Side-chain swaps in a minibinder for a Fusobacterium protein

Target, a filamentous hemagglutinin N-terminal domain-containing protein (possibly one domain of it): PIVNVSTPNHRGISVNEFLEYNIGKEGQVLNNADNVGRSHLAGLIHANPNLAPNQAANLIVLQVNGSNRSQIEGYLEALSREKVDVILSNENGLYINNGGTINIKNFTTTTGKVSLKDGDIVGIDVEKGRIAIGPKGLDVSNANYVEFLSKTLELA

Starting binder, 65 residues: MKKFTLKFKVDPEVDVSKYLPNATKIEQDGNDVTVYGDDLQATLEEIGKLQDKGPKINSIKIEFE

Computed backbone of the complex, before any changes:
């Protein structure tokens, strides 16, 4: 599946809200391309209509607002001219097993709510939630920085 | 495998060194633990076993070289 990320704000941050967010074995592509591009997971993808030329996001926030934890069981790819930062937030938790990232520079998963002021992130407020990483792990060898931020962190 | 620096916090009474045999170096300064390694999955598994002894870990930060 392909997500055309929302138009970035004046600080270059694309905020995307979901009721539920899961990544199956086929993976997920975040389309941050301002021109046609070729993704590893899905091949050729036309430019994201939410992006003007040279207006790709520098940070993609995925904010899950529903009641279910996220199940991340496949690769998350950013289709982007340059590696991009991604924050995946779900206050009800995340389960990651056999996951990974492609073309993501800094990858944060959190149960904290992302707070913005004047278009900038001013905090991640963790009140609850568990991030669990299953025995098949997470392939983040292509990232520069990875963070797991939660109330409870379970590592198998 | 890429070399990494992994950081988390624990109570200073916890001696993490005996639980992390795959680490190439461990620095522990008060609550702050810095683990240097080259086998991330083995290190995460070892931290999981450390958690079974009671320490609560709510954040892990990993930087790759």
């Amino acid at each position: 599946p392909i997500v055309n990320v929302s138009t970035p704000n004046h600080r270059g941050i694309s905020v995307n809200e979901f009721l539920e967010y899961n990544i199956g074995k086929e993976g997920q592509v975040l389309n941050n391309a301002d021109n046609v591009g070729r993704s590893h997971l899905a091949g050729l993808i036309h430019a994201n209509p939410n992006l003007a030329p040279n207006q790709a996001a520098n940070l993609i926030v995925l904010q899950v607002n529903g009641s279910n934890r996220s199940q991340i069981e496949g690769y998350l790819e950013a289709l982007s001219r340059e590696k991009v930062d991604v924050i995946l937030s779900n206050e009800n938790g995340l389960y990651i097993n056999n996951g990974g990232t492609i073309n993501i520079k800094n990858f944060t998963t959190t149960t904290g709510k992302v707070s913005l002021k004047d278009g900038d992130i001013v905090g991640i407020d963790v009140e609850k939630g568990r991030i669990a990483i299953g025995p098949k792990g997470l392939d983040v060898s292509n990232a520069n920085y990875v963070e797991f931020l939660s109330k409870t962190l379970e590592l198998a | 495998m890429k070399k990494f620096t992994l950081k988390f916090k624990v109570d200073p009474e916890v001696d993490v060194s005996k639980y992390l045999p795959n680490a190439t170096k461990i620095e522990q300064d008060g609550n702050d633990v810095t683990v240097y390694g080259d086998d991330l999955q083995a290190t995460l598994e070892e931290i999981g076993k450390l958690q079974d002894k009671g320490p609560k870990i709510n954040s892990i930060k990993i930087e790759f070289e």

The site spans the target's strands and loops from Ile133 to Ala156, so residues numbered above 65 here are the target's, and all others the binder's. Binding is judged from computed models of the complex, so neither structures nor outcomes are measured. The starting binder has no reliably predicted placement, which leaves its contacts unknown.

Mutant 1. L44A shortens Leu44 in the binder's helix. Does it help or harm predicted binding? Result: It harms it. The placement stays uncertain, so contacts offer no explanation, though alanine has less nonpolar surface to bury.

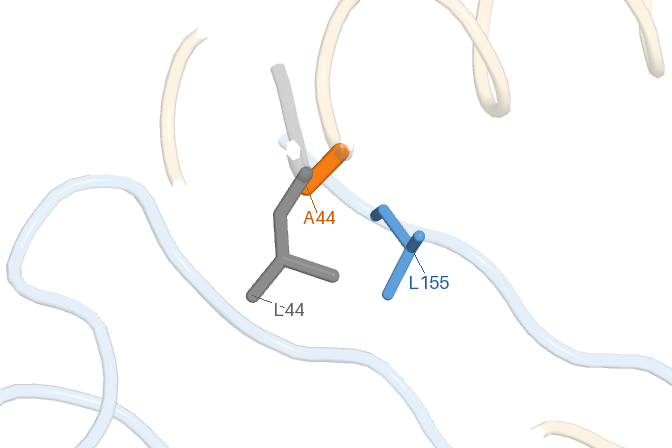
L44A near target Leu155, with the old side chain gray, the new one orange and target residues blue. These views use one predicted model apiece and draw its polar contacts as dashes; the text follows the consensus of the predictions, so the two can differ.

Mutant 2. I62V trims Ile62 in the binder's fourth strand. Is predicted affinity enhanced over the starting design? Result: No, it is comparable, and the placement remains unsettled. Both residues are branched and suit a strand. The swap is not kept.

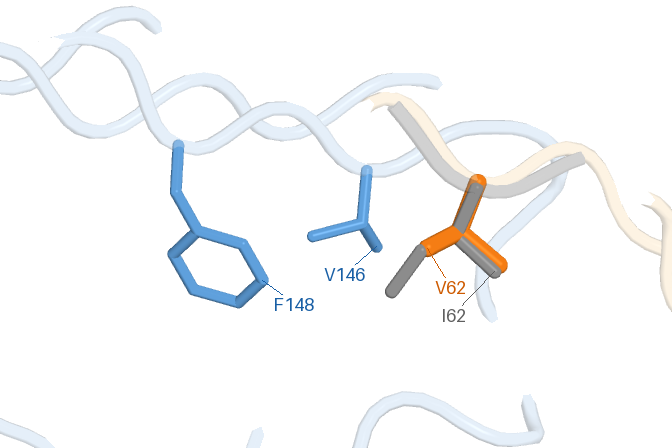
I62V near target Val146 and Phe148.

Mutant 3. L40E adds a charge to the helix, while Q51M removes an amide from it. Is the pair neutral for predicted binding? Result: No, it is detrimental. No dependable contacts emerge, and the two effects cannot be separated.

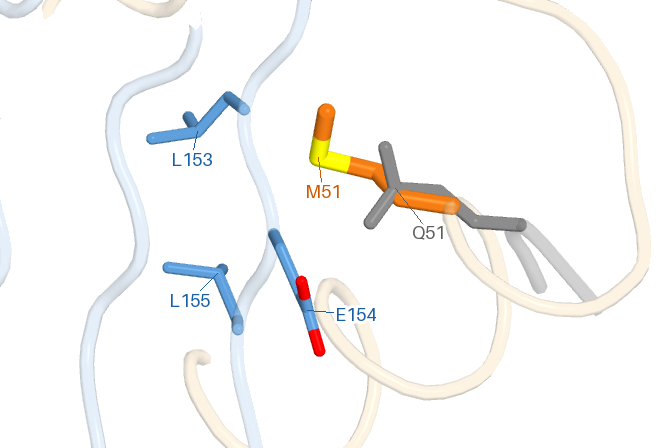
Q51M near target Leu153, Glu154 and Leu155.

Mutant 4. L40K puts a positive charge in place of the helix's Leu40. Is it predicted to be affinity-enhancing, affinity-reducing or neutral? Result: Affinity-reducing, again without a settled placement. Both mutants with a charge here fare worse, hinting that the position prefers a nonpolar residue.

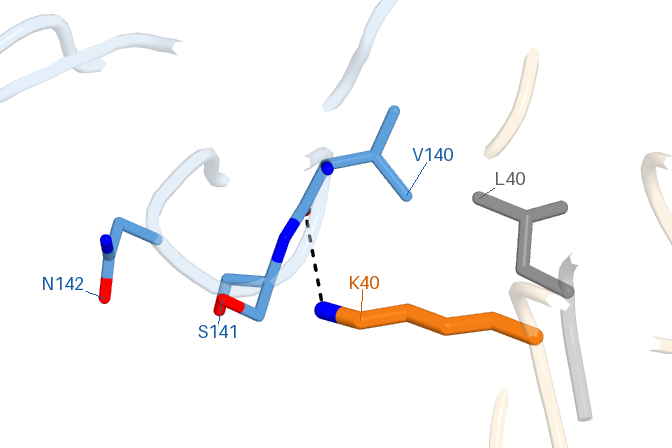
L40K near target Val140, Ser141 and Asn142.

Mutant 5. E45L replaces the helix's acidic Glu45 with leucine. What does it do to predicted affinity? Result: It leaves it about the same, with no trustworthy contacts to interpret. The starting design remains the best so far.

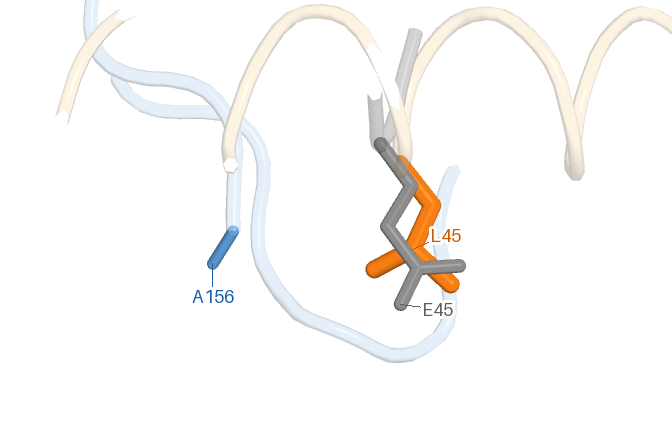
E45L near target Ala156.

Mutant 6. I62M gives strand residue Ile62 a flexible, unbranched side chain. Does it help or harm modelled binding? Result: It harms it, and the placement is still unresolved. Since valine is tolerated, branching near the backbone may help support this strand.

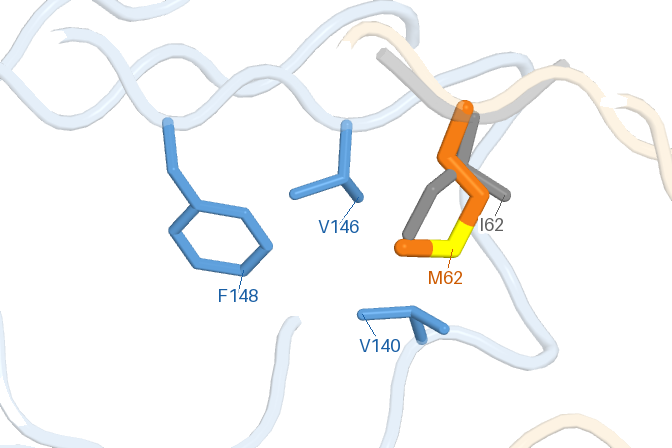
I62M near target Val140, Val146 and Phe148.

Mutant 7. F64Y adds a hydroxyl to Phe64 in the fourth strand. Is predicted affinity enhanced? Result: No, it is comparable, and the swap is not kept. The model does place the binder, with Tyr64 against Val140 and Ser141 and its backbone hydrogen-bonded to that of Asn144. Those contacts do not explain the lack of gain.

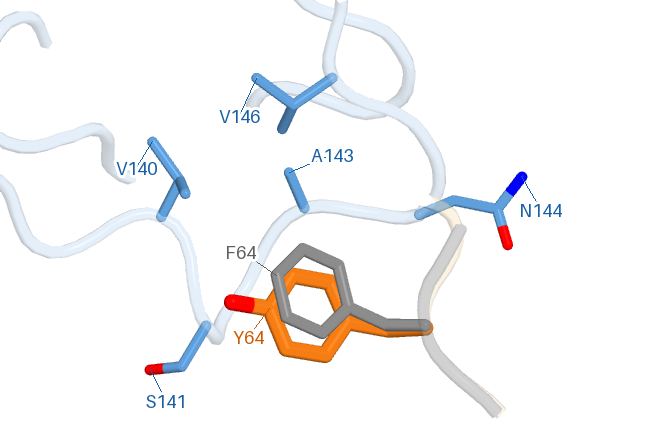
F64Y near target Val140, Ser141 and Asn144.

Mutant 8. L44F puts an aromatic ring in place of the helix's Leu44. Is it neutral for predicted binding? Result: No, it is beneficial, and this becomes the best design so far. The binder now has a defined placement, with Phe44 nestled against Ile133, Phe148 and Leu155. The ring probably fills this hydrophobic patch better than leucine or alanine.

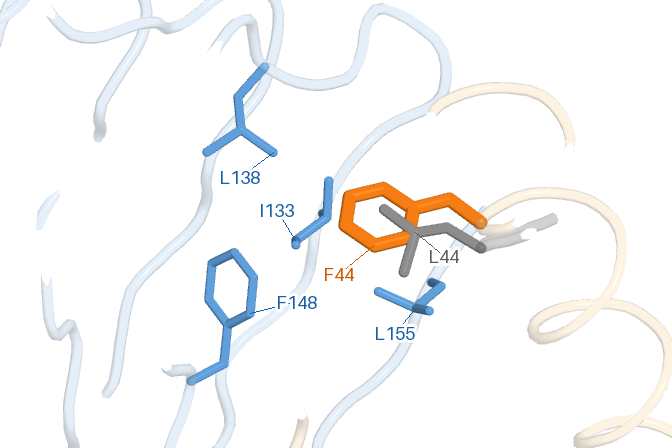
L44F near target Ile133, Leu138, Phe148 and Leu155.

Mutant 9. K2L replaces loop residue Lys2, which touches Ser141 and hydrogen-bonds to its backbone. F44Y adds a hydroxyl to the ring lying on Ile133, Phe148 and Leu155. Is the pair predicted to be affinity-enhancing, affinity-reducing or neutral? Result: Strongly affinity-reducing, and the placement becomes unreliable. Leucine cannot make lysine's hydrogen bond, and tyrosine brings a polar group to a nonpolar patch. Either could be responsible.

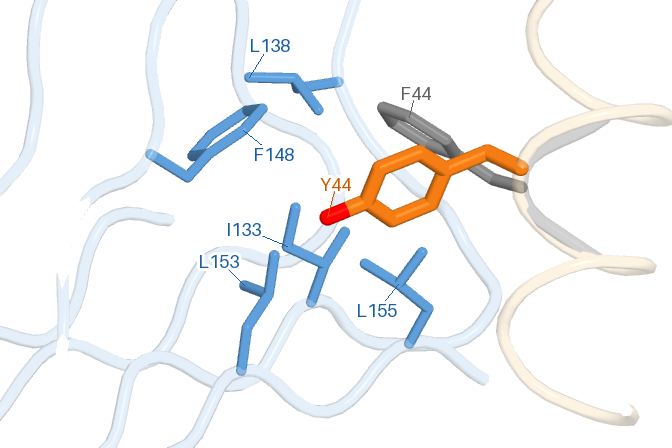
F44Y, overlaid on the earlier design's pose, near target Ile133, Phe148 and Leu155.

Mutant 10. N58T alters loop residue Asn58, which touches Lys151 and shares a backbone hydrogen bond with Ser150. I60Y enlarges strand residue Ile60, which touches Leu153 and pairs its backbone with Phe148. What do they do to predicted affinity? Result: They reduce it sharply, leaving no clear placement. Tyrosine may crowd the paired strands, but neither swap is tested alone.

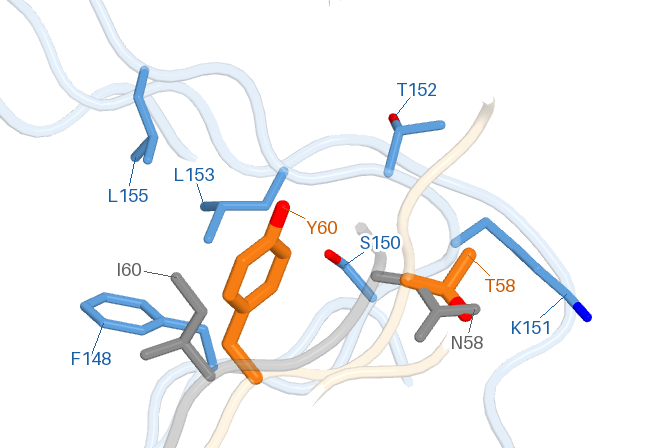
I60Y and N58T near target Phe148, Ser150, Lys151 and Leu153.

Mutant 11. F44Y alone alters the ring resting on Ile133, Phe148 and Leu155. Does it help or harm predicted binding? Result: It harms it greatly, and the model can no longer place the binder. Burying a hydroxyl among nonpolar side chains is the likely cost. This swap could account for mutant 9 by itself, so the effect of K2L remains unknown.

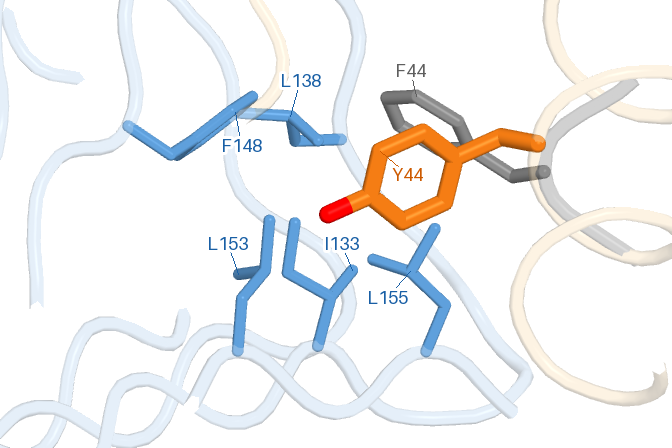
F44Y, overlaid on the earlier design's pose, near target Ile133, Leu138, Phe148 and Leu155.

Mutant 12. Q41N shortens the helix's Gln41, which only grazes Pro135. Is predicted affinity enhanced over the best design so far? Result: Yes, and the swap is carried forward with Phe44. Asn41 sits against Gly137 and hydrogen-bonds to the backbone of Leu138, while Glu45 gains contact with Ala156. The shorter side chain seems to hold its amide at the right distance for this target loop.

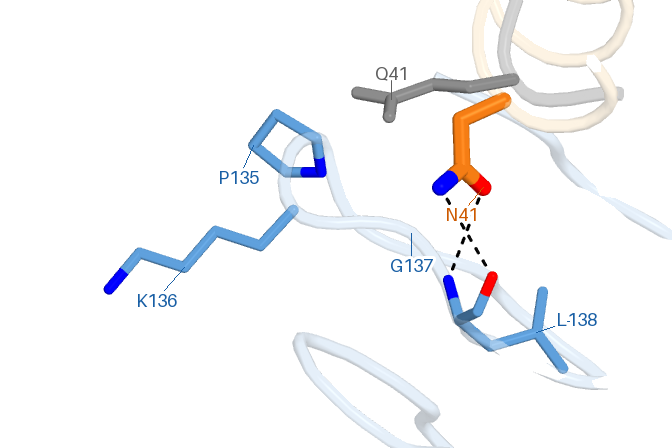
Q41N near target Pro135, Gly137 and Leu138.

Mutant 13. F64L removes the ring of Phe64, which lies on Val140 and Ser141 and pairs its backbone with Asn144. Is it neutral for predicted binding? Result: No, it is highly detrimental, and the placement turns uncertain. Since tyrosine is tolerated in the starting design, a broad, flat ring may be what steadies this end of the strand.

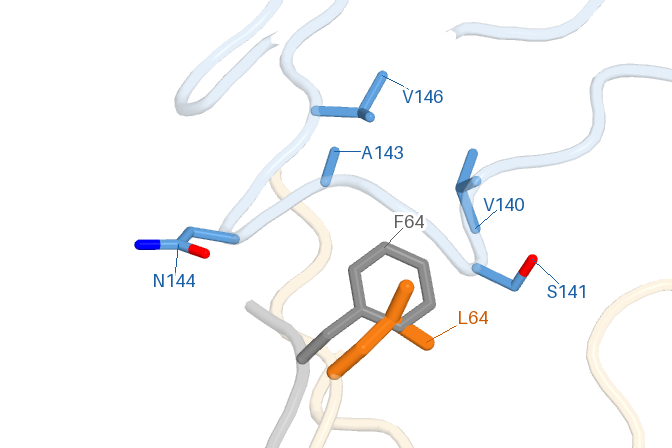
F64L near target Val140, Ser141, Asn144 and Val146.

Mutant 14. K2R replaces Lys2, which rests against Ser141. I60A shrinks Ile60, which touches Leu153 and pairs its backbone with Phe148. Is the pair predicted to be affinity-enhancing, affinity-reducing or neutral? Result: Strongly affinity-enhancing, and both swaps join the best design so far. Arg2 hydrogen-bonds to the backbones of Ser141 and Ala143. Ala60 keeps the pairing with Phe148 but gives up Leu153, which Ile57 now touches. Asn58 makes a new hydrogen bond with Ser150, and Ser59 meets Leu149. Phe44 and Ser59 lose contacts with Phe148, as does Glu45 with Ala156. Arginine's extra hydrogen-bond donors may grip the loop, and alanine may let the strand settle, but neither can be credited alone.

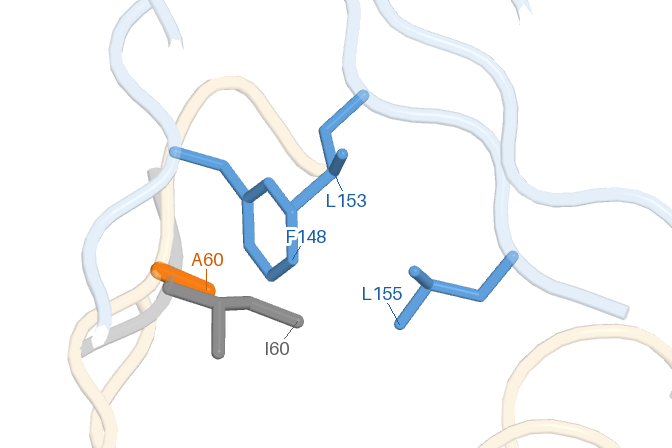
I60A near target Phe148, Leu153 and Leu155.

Mutant 15. F64G strips the side chain from Phe64, which still covers Val140 and Ser141 and pairs with Asn144. What does it do to predicted affinity? Result: It reduces it sharply, and no credible placement remains. Glycine offers nothing to pack with and probably loosens the strand too.

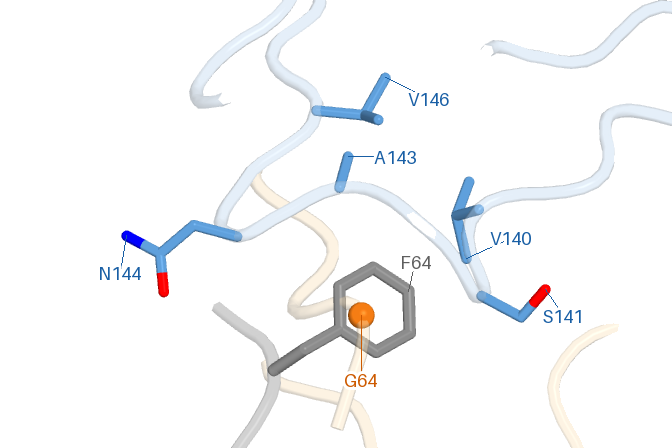
F64G near target Val140, Ser141 and Asn144.

Mutant 16. K61R changes strand residue Lys61, which lies against Tyr145 and Glu147. F64L again replaces the ring on Val140 and Ser141. Does the pair help or harm predicted binding? Result: It harms it, though the binder stays in place. Arg61 keeps lysine's partners, while Leu64 retains Val140 and the Asn144 pairing but loses Ser141. Leu40 gains Val140, but Asn41 loses Gly137 and Leu138, and Phe44 also loses Leu138. Mutant 13 makes F64L the likelier cause, although K61R is not tested alone.

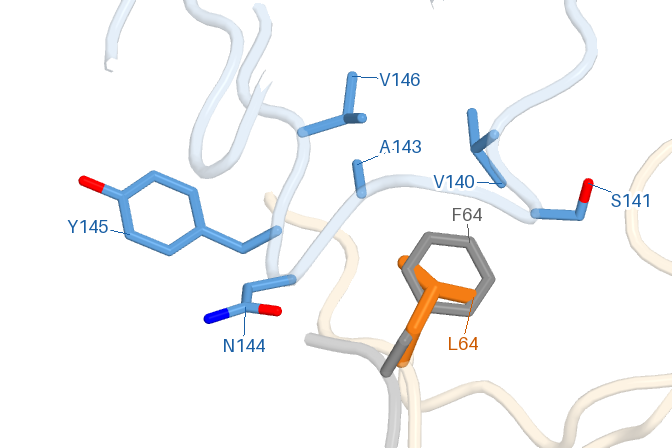
F64L near target Val140, Ser141, Asn144 and Tyr145.

Mutant 17. Q51S shortens the helix's Gln51, which hydrogen-bonds to the backbones of Leu153 and Leu155. Is predicted affinity enhanced? Result: No, it is greatly diminished. Ser51 makes no lasting contact with the target, and Ser59 loses its hydrogen bond to the backbone of Ser150. Serine is probably too short to span the gap that glutamine bridges.

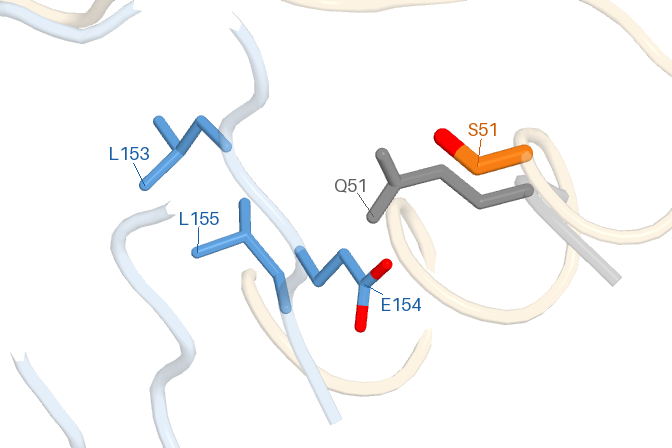
Q51S near target Leu153, Glu154 and Leu155.

The best design overall is mutant 14, which carries K2R, Q41N, L44F and I60A. Its interface is confidently modelled, and it is predicted to bind far better than the starting design.

Final binder: MRKFTLKFKVDPEVDVSKYLPNATKIEQDGNDVTVYGDDLNATFEEIGKLQDKGPKINSAKIEFE

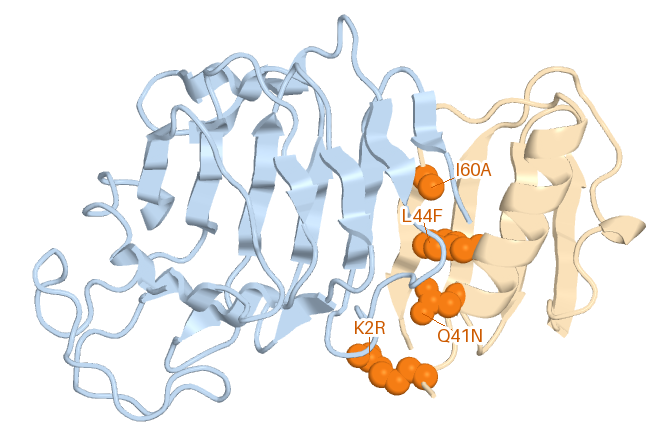
The final complex, with the target pale blue, the binder pale orange and side chains that differ from the start as orange spheres.

The predictions favor a binder that pairs a strand with the target's, joining the backbones of Ala60, Ile62 and Phe64 to Phe148, Val146 and Asn144. Along this strand they favor a branched residue at 62 and an aromatic ring at 64. Lys61 lies on Tyr145 and Glu147, and loop residues 57 to 59 extend the contact toward Leu153.

On the helix, they favor phenylalanine at 44 against Ile133, Leu138 and Leu155, with Ile47 also covering Leu155. Exposed target backbone calls for amides of the right length: asparagine at 41 for Leu138, and glutamine at 51 for Leu153 and Leu155. Arginine at 2 and alanine at 60 are favored as a pair.

The models argue against alanine or tyrosine at 44, serine at 51, methionine at 62 and leucine or glycine at 64. On weaker evidence, they also discourage a charge at 40 or a bulky ring at 60.